# Editing a minibinder against a RusA family endodeoxyribonuclease

The target is a RusA family crossover junction endodeoxyribonuclease from Oscillospiraceae.

Target sequence: MQIKFTVPGVPVGKGRPRFTRGGHAYTPEKTAAFEEKVRLCWKTKSGETFPAGIPLKASVTAWFPVPKSTSRGKAAVMEGTFHIRRPDADNVAKTILDALNGCAYPDDSAVSALFITKACTTAAPRTEITIEEAENV

Starting binder: SLVARIHQLLLDAEEAAITHDYAALRRNYAALKRVEGEPGLKRLIELVEEMLAADPDDEDERDRITTAYMKQQVKWERAMRAQ

The two are predicted to dock like this:
């Protein structure tokens, strides 16, 4: 069984280092809002949860917008190339896995294979997600 | 559909704000104003006005506004899907 869905909007990862309440802005609230968006998109695509005890594979491609300052010619050649700026790939993956925990699956410990890609796009920024039963070797 | 078009406008405004594309942000604002009578857009349009008015160098203010915008957009999306 395989469920594929897309989360529209600029991808969000776990944020910058947390600062004290009296110091600097840190947006766990932004991460939480994006996680709610991920859950909304999942529920629209599937009303079901993967059963416990099934190994899962998660494949995530996060499509980031090309910088506004980029010339049209350079932007065209950047389409589909790897994104090499923050957020880090592991932070993007963690946001997605945490969002789907208790939603797409009972526990994200069942995700035995994880593929995460960060890419640049001149089209709509988005996150493309596939959750599927992992095949044993 | 009109809902799908509005959704795209909201996503485009978010992208424009995050990428500092104020020309695009102003265009999306104008387009949203033309449909401001549609349900649930009042607060979202106010937040786009705040994005346009915010100091570009005040990262805390910009982050607060874009966070509030994303939260409101999720509420709007949920309301549209419930119909």
């Amino acid at each position: 069984m395989q469920i594929k869905f897309t989360v529209p909007g600029v991808p969000v990862g776990k944020g910058r280092p947390r600062f004290t309440r009296g110091g600097h802005a840190y947006t766990p609230e932004k991460t939480a809002a994006f996680e709610e968006k991920v859950r909304l998109c999942w529920k629209t695509k599937s009303g079901e949860t993967f059963p416990a005890g099934i190994p899962l594979k998660a494949s995530v491609t996060a499509w980031f917008p090309v910088p506004k300052s980029t010339s049209r010619g350079k932007a065209a050649v950047m389409e589909g190339t790897f994104h090499i700026r923050r957020p880090d790939a592991d932070n993007v993956a963690k946001t997605i896995l945490d969002a789907l925990n208790g939603c797409a699956y009972p526990d994200d410990s069942a995700v035995s294979a994880l593929f995460i890609t960060k890419a640049c796009t001149t089209a709509a920024p988005r996150t493309e997600i596939t959750i599927e039963e992992a095949e044993n070797v | 559909s009109l809902v799908a078009r509005i959704h795209q406008l909201l996503l485009d405004a978010e992208e424009a704000a995050i990428t500092h594309d104020y020309a695009a942000l102003r265009r999306n604002y104008a387009a949203l104003k033309r449909v401001e009578g549609e349900p649930g857009l009042k607060r979202l349009i106010e937040l786009v006005e705040e994005m346009l008015a915010a100091d570009p160098d005040d990262e805390d203010e910009r982050d607060r506004i874009t966070t509030a915008y994303m939260k409101q957009q999720v509420k709007w999306e949920r309301a549209m899907r419930a119909q």

Every structure and outcome here is a computed prediction, and no affinity has been measured.

## 1. What does tyrosine do at position 73?

With Q to Y at binder position 73, the modelled interface deteriorates. The helix 4 glutamine only grazes target K37, whereas the ring rests against it. However, binder M70 loses contact with target A33 and F34, so the added bulk may disturb nearby packing. The starting design remains the incumbent.

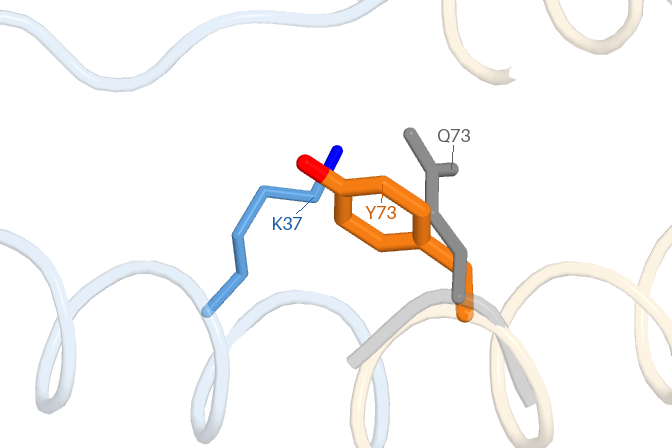
Q to Y at position 73 beside target K37, with the old side chain gray, the new one orange and target residues blue. These views use one predicted model apiece and draw its polar contacts as dashes; the text follows the consensus of the predictions, so the two can differ.

## 2. How does glutamine fare at position 21?

D to Q at position 21 leaves the modelled interface about level. Either loop residue lies against target K68. Binder E15 gains a salt bridge to that lysine while binder M70 loses target A33, with no net benefit. The incumbent stays.

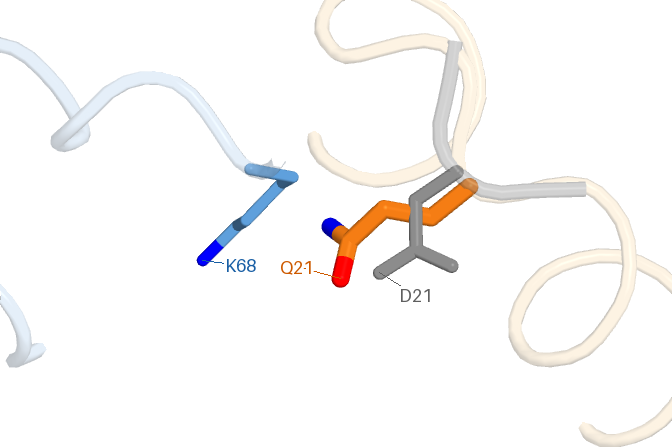
D to Q at position 21, with target K68.

## 3. What about aspartate at position 7?

The modelled interface is essentially unchanged by H to D at position 7. This helix 1 histidine only brushes target P8, and aspartate makes no lasting contact, so there is probably little to lose. The edit is not kept.

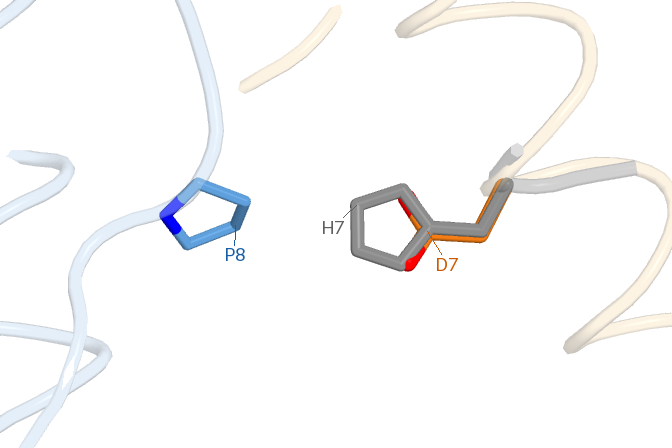
H to D at position 7, with target P8.

## 4. What happens with methionines at positions 14 and 18?

This variant combines E to M at position 14 with I to M at position 18, and the modelled interface deteriorates sharply. In helix 1, M18 keeps isoleucine's contact with target V10, but uncharged M14 gives up the salt bridge to target K37, which pairs with binder E77 instead. Losing the glutamate is a plausible cause, though the edits are not tested separately. Both are dropped.

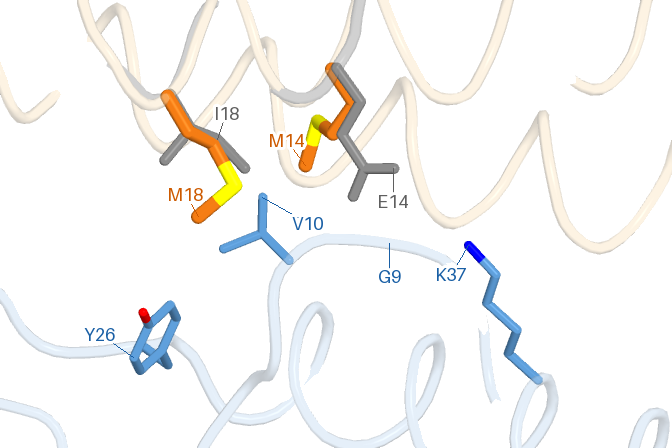
E to M at position 14 and I to M at position 18, with target G9, V10, Y26 and K37.

## 5. How does glutamate fare at position 70?

M to E at position 70 makes the modelled interface deteriorate severely. The helix 4 methionine nestles against target K30, A33 and F34, while the variant cannot be placed reliably on the target. A charge probably suits this largely nonpolar patch poorly. M70 stays.

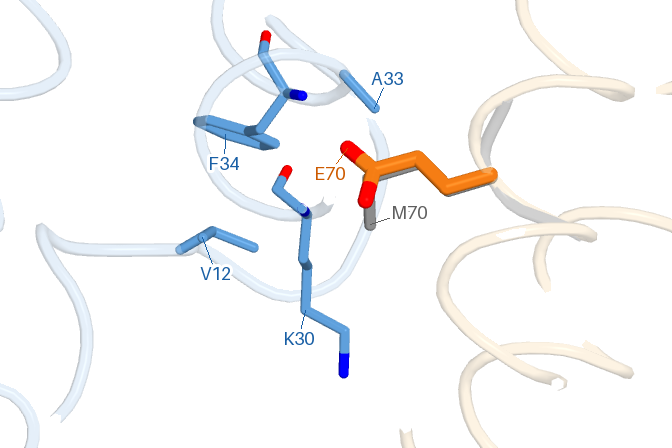
M to E at position 70, with the variant laid onto the earlier pose beside target V12, K30, A33 and F34.

## 6. What does leucine do at position 15?

After E to L at position 15, the modelled interface deteriorates markedly. Glutamate in helix 1 touches target P125; leucine touches both P125 and P65, and binder Q73 gains a hydrogen bond to target K37. These added contacts do not explain the decline. The edit is discarded.

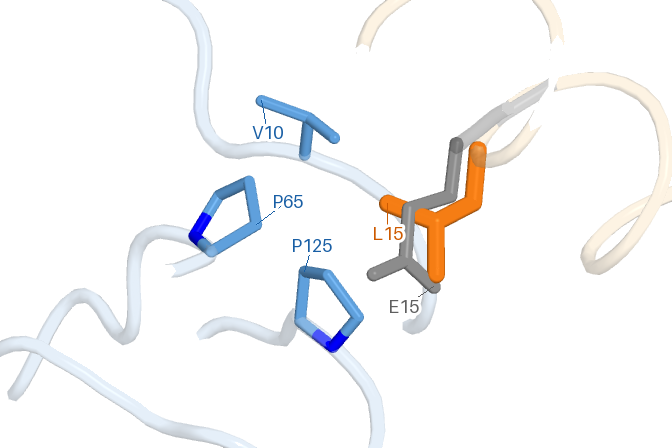
E to L at position 15, with target V10, P65 and P125.

## 7. What about valine at position 77?

E to V at position 77 makes little difference to the modelled interface. From helix 4, glutamate skims target K37 and L40, and valine skims only L40, while binder M70 loses target A33. Neither residue seems to engage this surface much, and the incumbent stands.

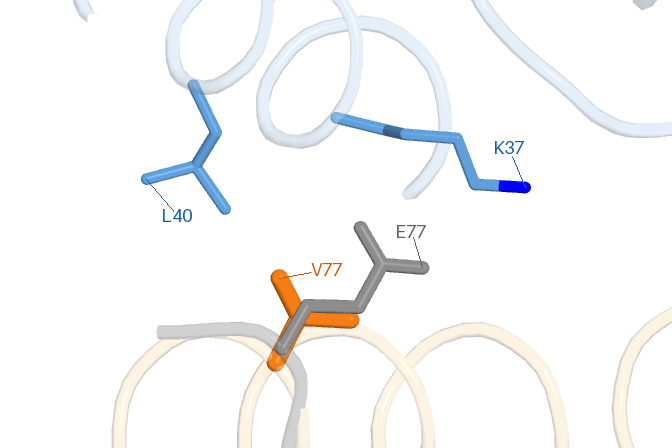
E to V at position 77, with target K37 and L40.

## 8. How does tyrosine fare at position 70?

The modelled interface deteriorates greatly with M to Y at position 70. Methionine's contacts with target K30, A33 and F34 give way to an uncertain binding arrangement. Since glutamate also fares badly, the site may need a side chain that is both nonpolar and flexible. M70 is retained.

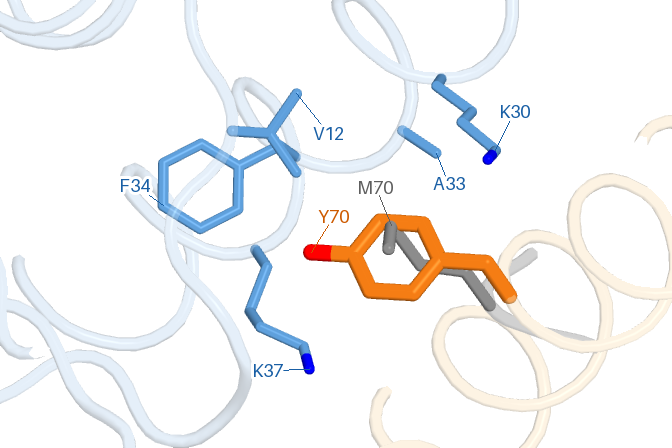
M to Y at position 70, with target V12, K30, A33, F34 and K37.

## 9. What does lysine do at position 74?

With V to K at position 74, the modelled interface deteriorates steeply. The helix 4 valine sits against target E36 and K37, but the variant has no dependable placement. Lysine could in principle pair with E36, yet it may be too long here, or be repelled by K37. V74 stays.

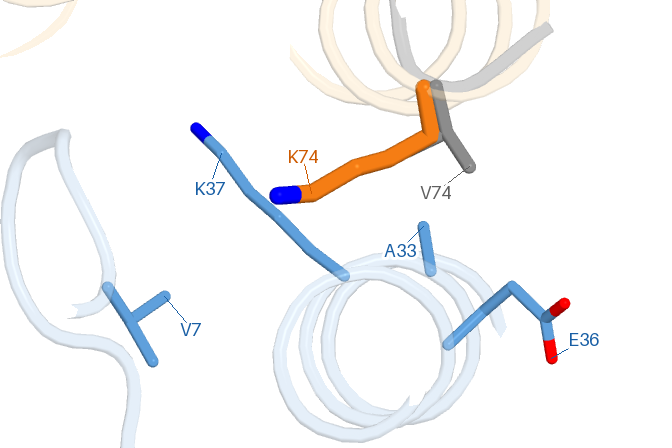
V to K at position 74, with the variant laid onto the earlier pose beside target V7, A33, E36 and K37.

## 10. What about lysine at position 63?

D to K at position 63 causes the modelled interface to deteriorate. The helix 4 aspartate forms a salt bridge with target K30. With the charge reversed, the binder sits differently and K63 merely grazes target E36, suggesting that the original pair helps hold it in place. The edit is dropped.

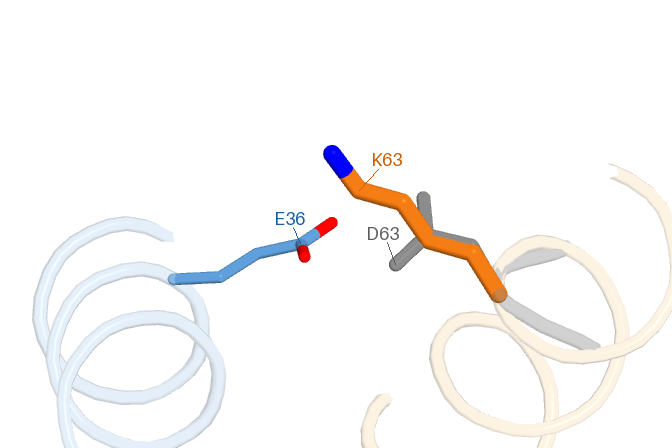
D to K at position 63, with the old binder laid onto the new pose beside target E36.

## 11. What about glutamate at position 63?

The modelled interface improves with D to E at position 63. Glutamate preserves the salt bridge to target K30 and also reaches target Y26, while binder E77 gains a salt bridge to target K37. One extra methylene probably lets the same charge sit more comfortably. This variant becomes the incumbent.

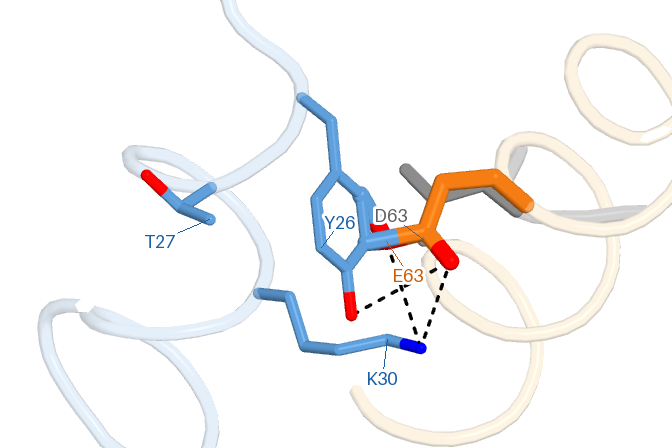
D to E at position 63, with target Y26, T27 and K30.

## 12. What does threonine do at position 15?

E to T at position 15 improves the modelled interface. In the incumbent, glutamate touches target P65 and P125, and threonine does likewise, so the contacts alone do not explain the gain. Given leucine's result, a compact side chain may fit best beside these prolines. T15 is carried forward.

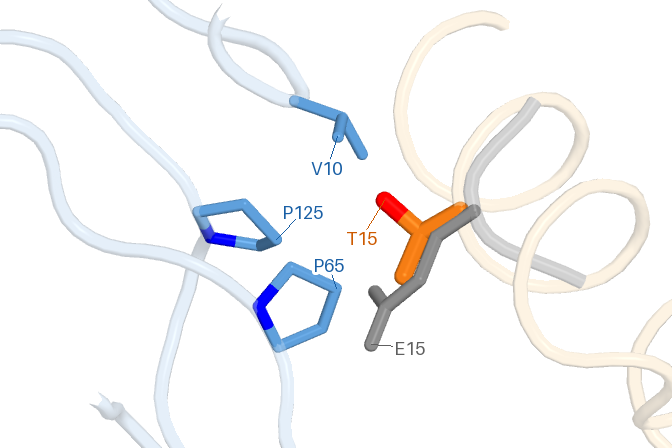
E to T at position 15, with target V10, P65 and P125.

## 13. What happens with leucine at 77 and isoleucine at 81?

Pairing E to L at position 77 with R to I at position 81, the variant improves the modelled interface. Leucine settles against target K37 and L40, which glutamate only skims. Further along helix 4, isoleucine keeps arginine's contact with L40 but loses its hydrogen bond to target T44.

Elsewhere, binder E14 gains a hydrogen bond to the backbone of target V10, and binder Q73 gains one to K37. Binder M70 loses target A33, and binder V74 loses K37. Nonpolar cover around L40 may drive the gain, though this comparison cannot divide the credit. Both edits join the incumbent.

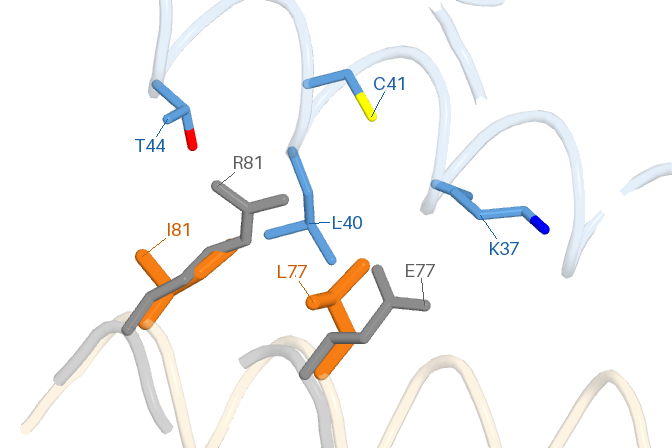
E to L at position 77 and R to I at position 81, with target K37, L40, C41 and T44.

## 14. How does serine fare at position 19?

On changing T to S at position 19, the modelled interface deteriorates. The helix 1 threonine leans on target P65, whereas serine instead makes a backbone-to-backbone hydrogen bond with target K68. Threonine's methyl group against the proline ring appears to be worth more, and T19 stays.

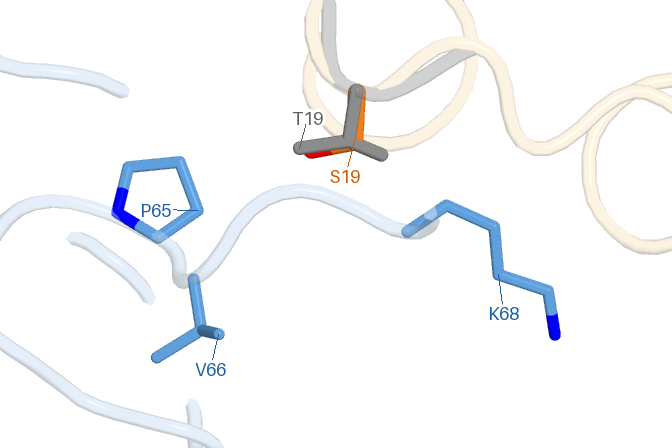
T to S at position 19, with target P65, V66 and K68.

## 15. What does tryptophan do at position 63?

E to W at position 63 makes the modelled interface deteriorate. The ring lies against target T27 and K30 but cannot form glutamate's salt bridge. Binder M70 regains target A33, while binder E14 loses its hydrogen bond to target V10. As with lysine, removing the negative charge seems costly, so E63 is kept.

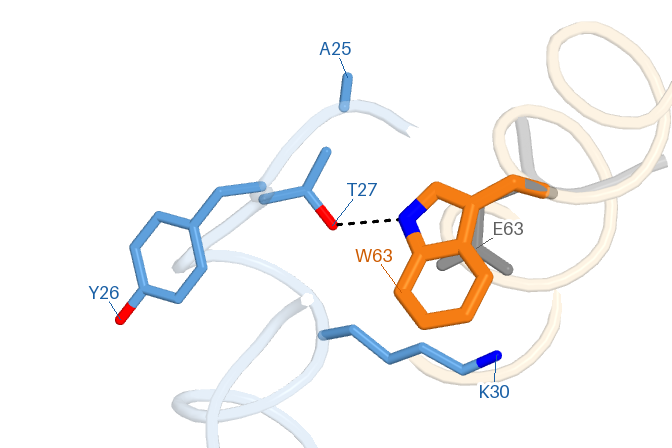
E to W at position 63, with target A25, Y26, T27 and K30.

## 16. How does valine compare with leucine at position 77?

The modelled interface deteriorates with L to V at position 77. Leucine reaches target K37 and L40, while valine only brushes L40. Binder E63, M70 and V74 pick up target T27, A33 and K37 respectively, without making up the difference. This isolates a contribution from leucine, probably through its longer reach, and L77 stays.

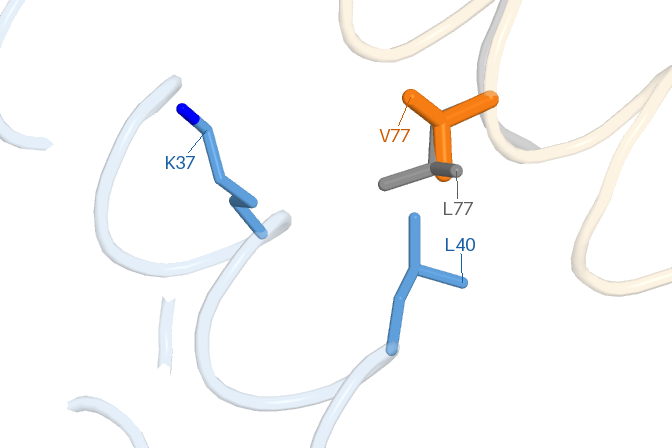
L to V at position 77, with target K37 and L40.

## 17. What about serine at position 21?

D to S at position 21 leaves the modelled interface much as it is. In the incumbent, aspartate lies against target K68 and forms a salt bridge with it; serine hardly reaches it. Together with the glutamine variant, this suggests that the charge pair adds little. D21 remains.

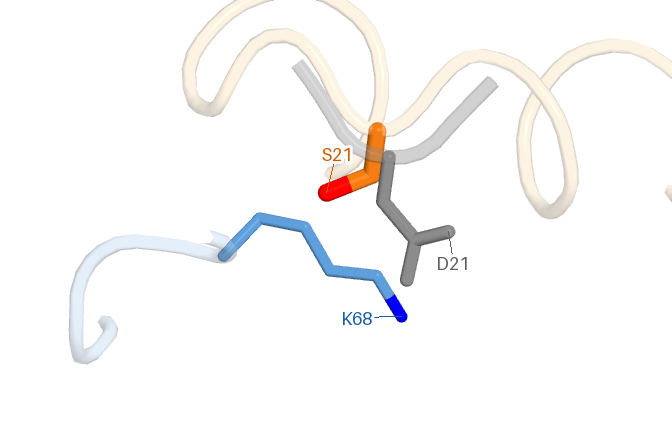
D to S at position 21, with target K68.

## 18. What happens with isoleucine at 70 and glycine at 81?

With M to I at position 70 and I to G at position 81, the modelled interface deteriorates heavily. The incumbent's methionine touches target V12, K30 and F34, but isoleucine reaches only K30 and A33. Glycine loses the contact with target L40 and may also weaken the helix.

Binder V74 regains target K37, but binder L77 loses it, and binder T66 loses its hydrogen bond to K30. Either edit could be responsible, and neither is kept.

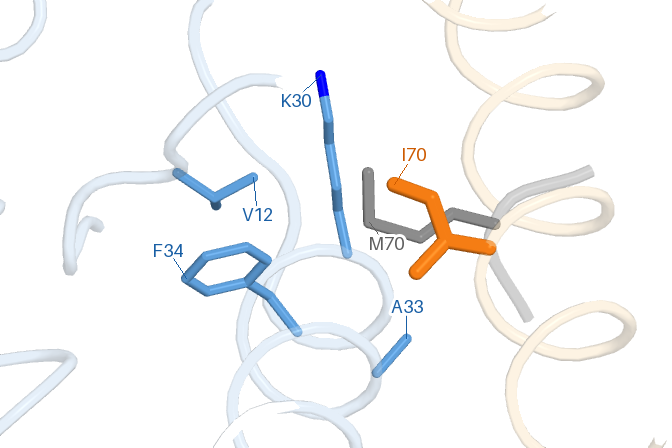
M to I at position 70, with target V12, K30, A33 and F34.

## Which design comes out best?

The best design is variant 13, whose modelled interface is confidently predicted and greatly improved over the start. It carries E to T at position 15, D to E at position 63, E to L at position 77 and R to I at position 81.

Final binder: SLVARIHQLLLDAETAAITHDYAALRRNYAALKRVEGEPGLKRLIELVEEMLAADPDDEDERERITTAYMKQQVKWLRAMIAQ

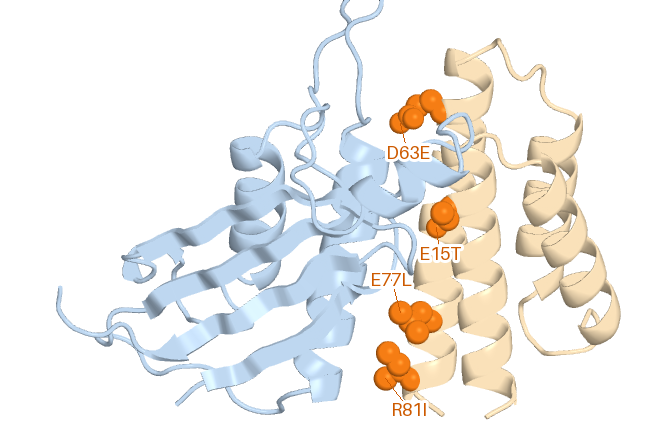
The final complex, with the target pale blue, the binder pale orange and side chains that differ from the start as orange spheres.

## What does this target want from a binder?

Along binder helix 4, the predictions favor an acid at position 63, preferably glutamate, facing target K30. They favor flexible methionine at 70 against target V12, K30 and F34, compact valine at 74 against A33 and E36, and leucine at 77 against K37 and L40, accompanied by isoleucine at 81. Binder K71 and R78 form salt bridges with target E29 and E36, though neither is varied.

On helix 1, the predictions favor threonines at 15 and 19 beside target P65, with T15 also touching P125. Binder L11 covers target P8, and binder E14 and I18 meet target V10. Positions 7 and 21 tolerate the substitutions tried.

The predictions disfavor losing the acid at 63, glutamate or tyrosine at 70, tyrosine at 73, lysine at 74, leucine at 15, paired methionines at 14 and 18, and smaller side chains at 19 or 77. Across these variants, well-matched size and charge appear to matter more than simply adding contacts.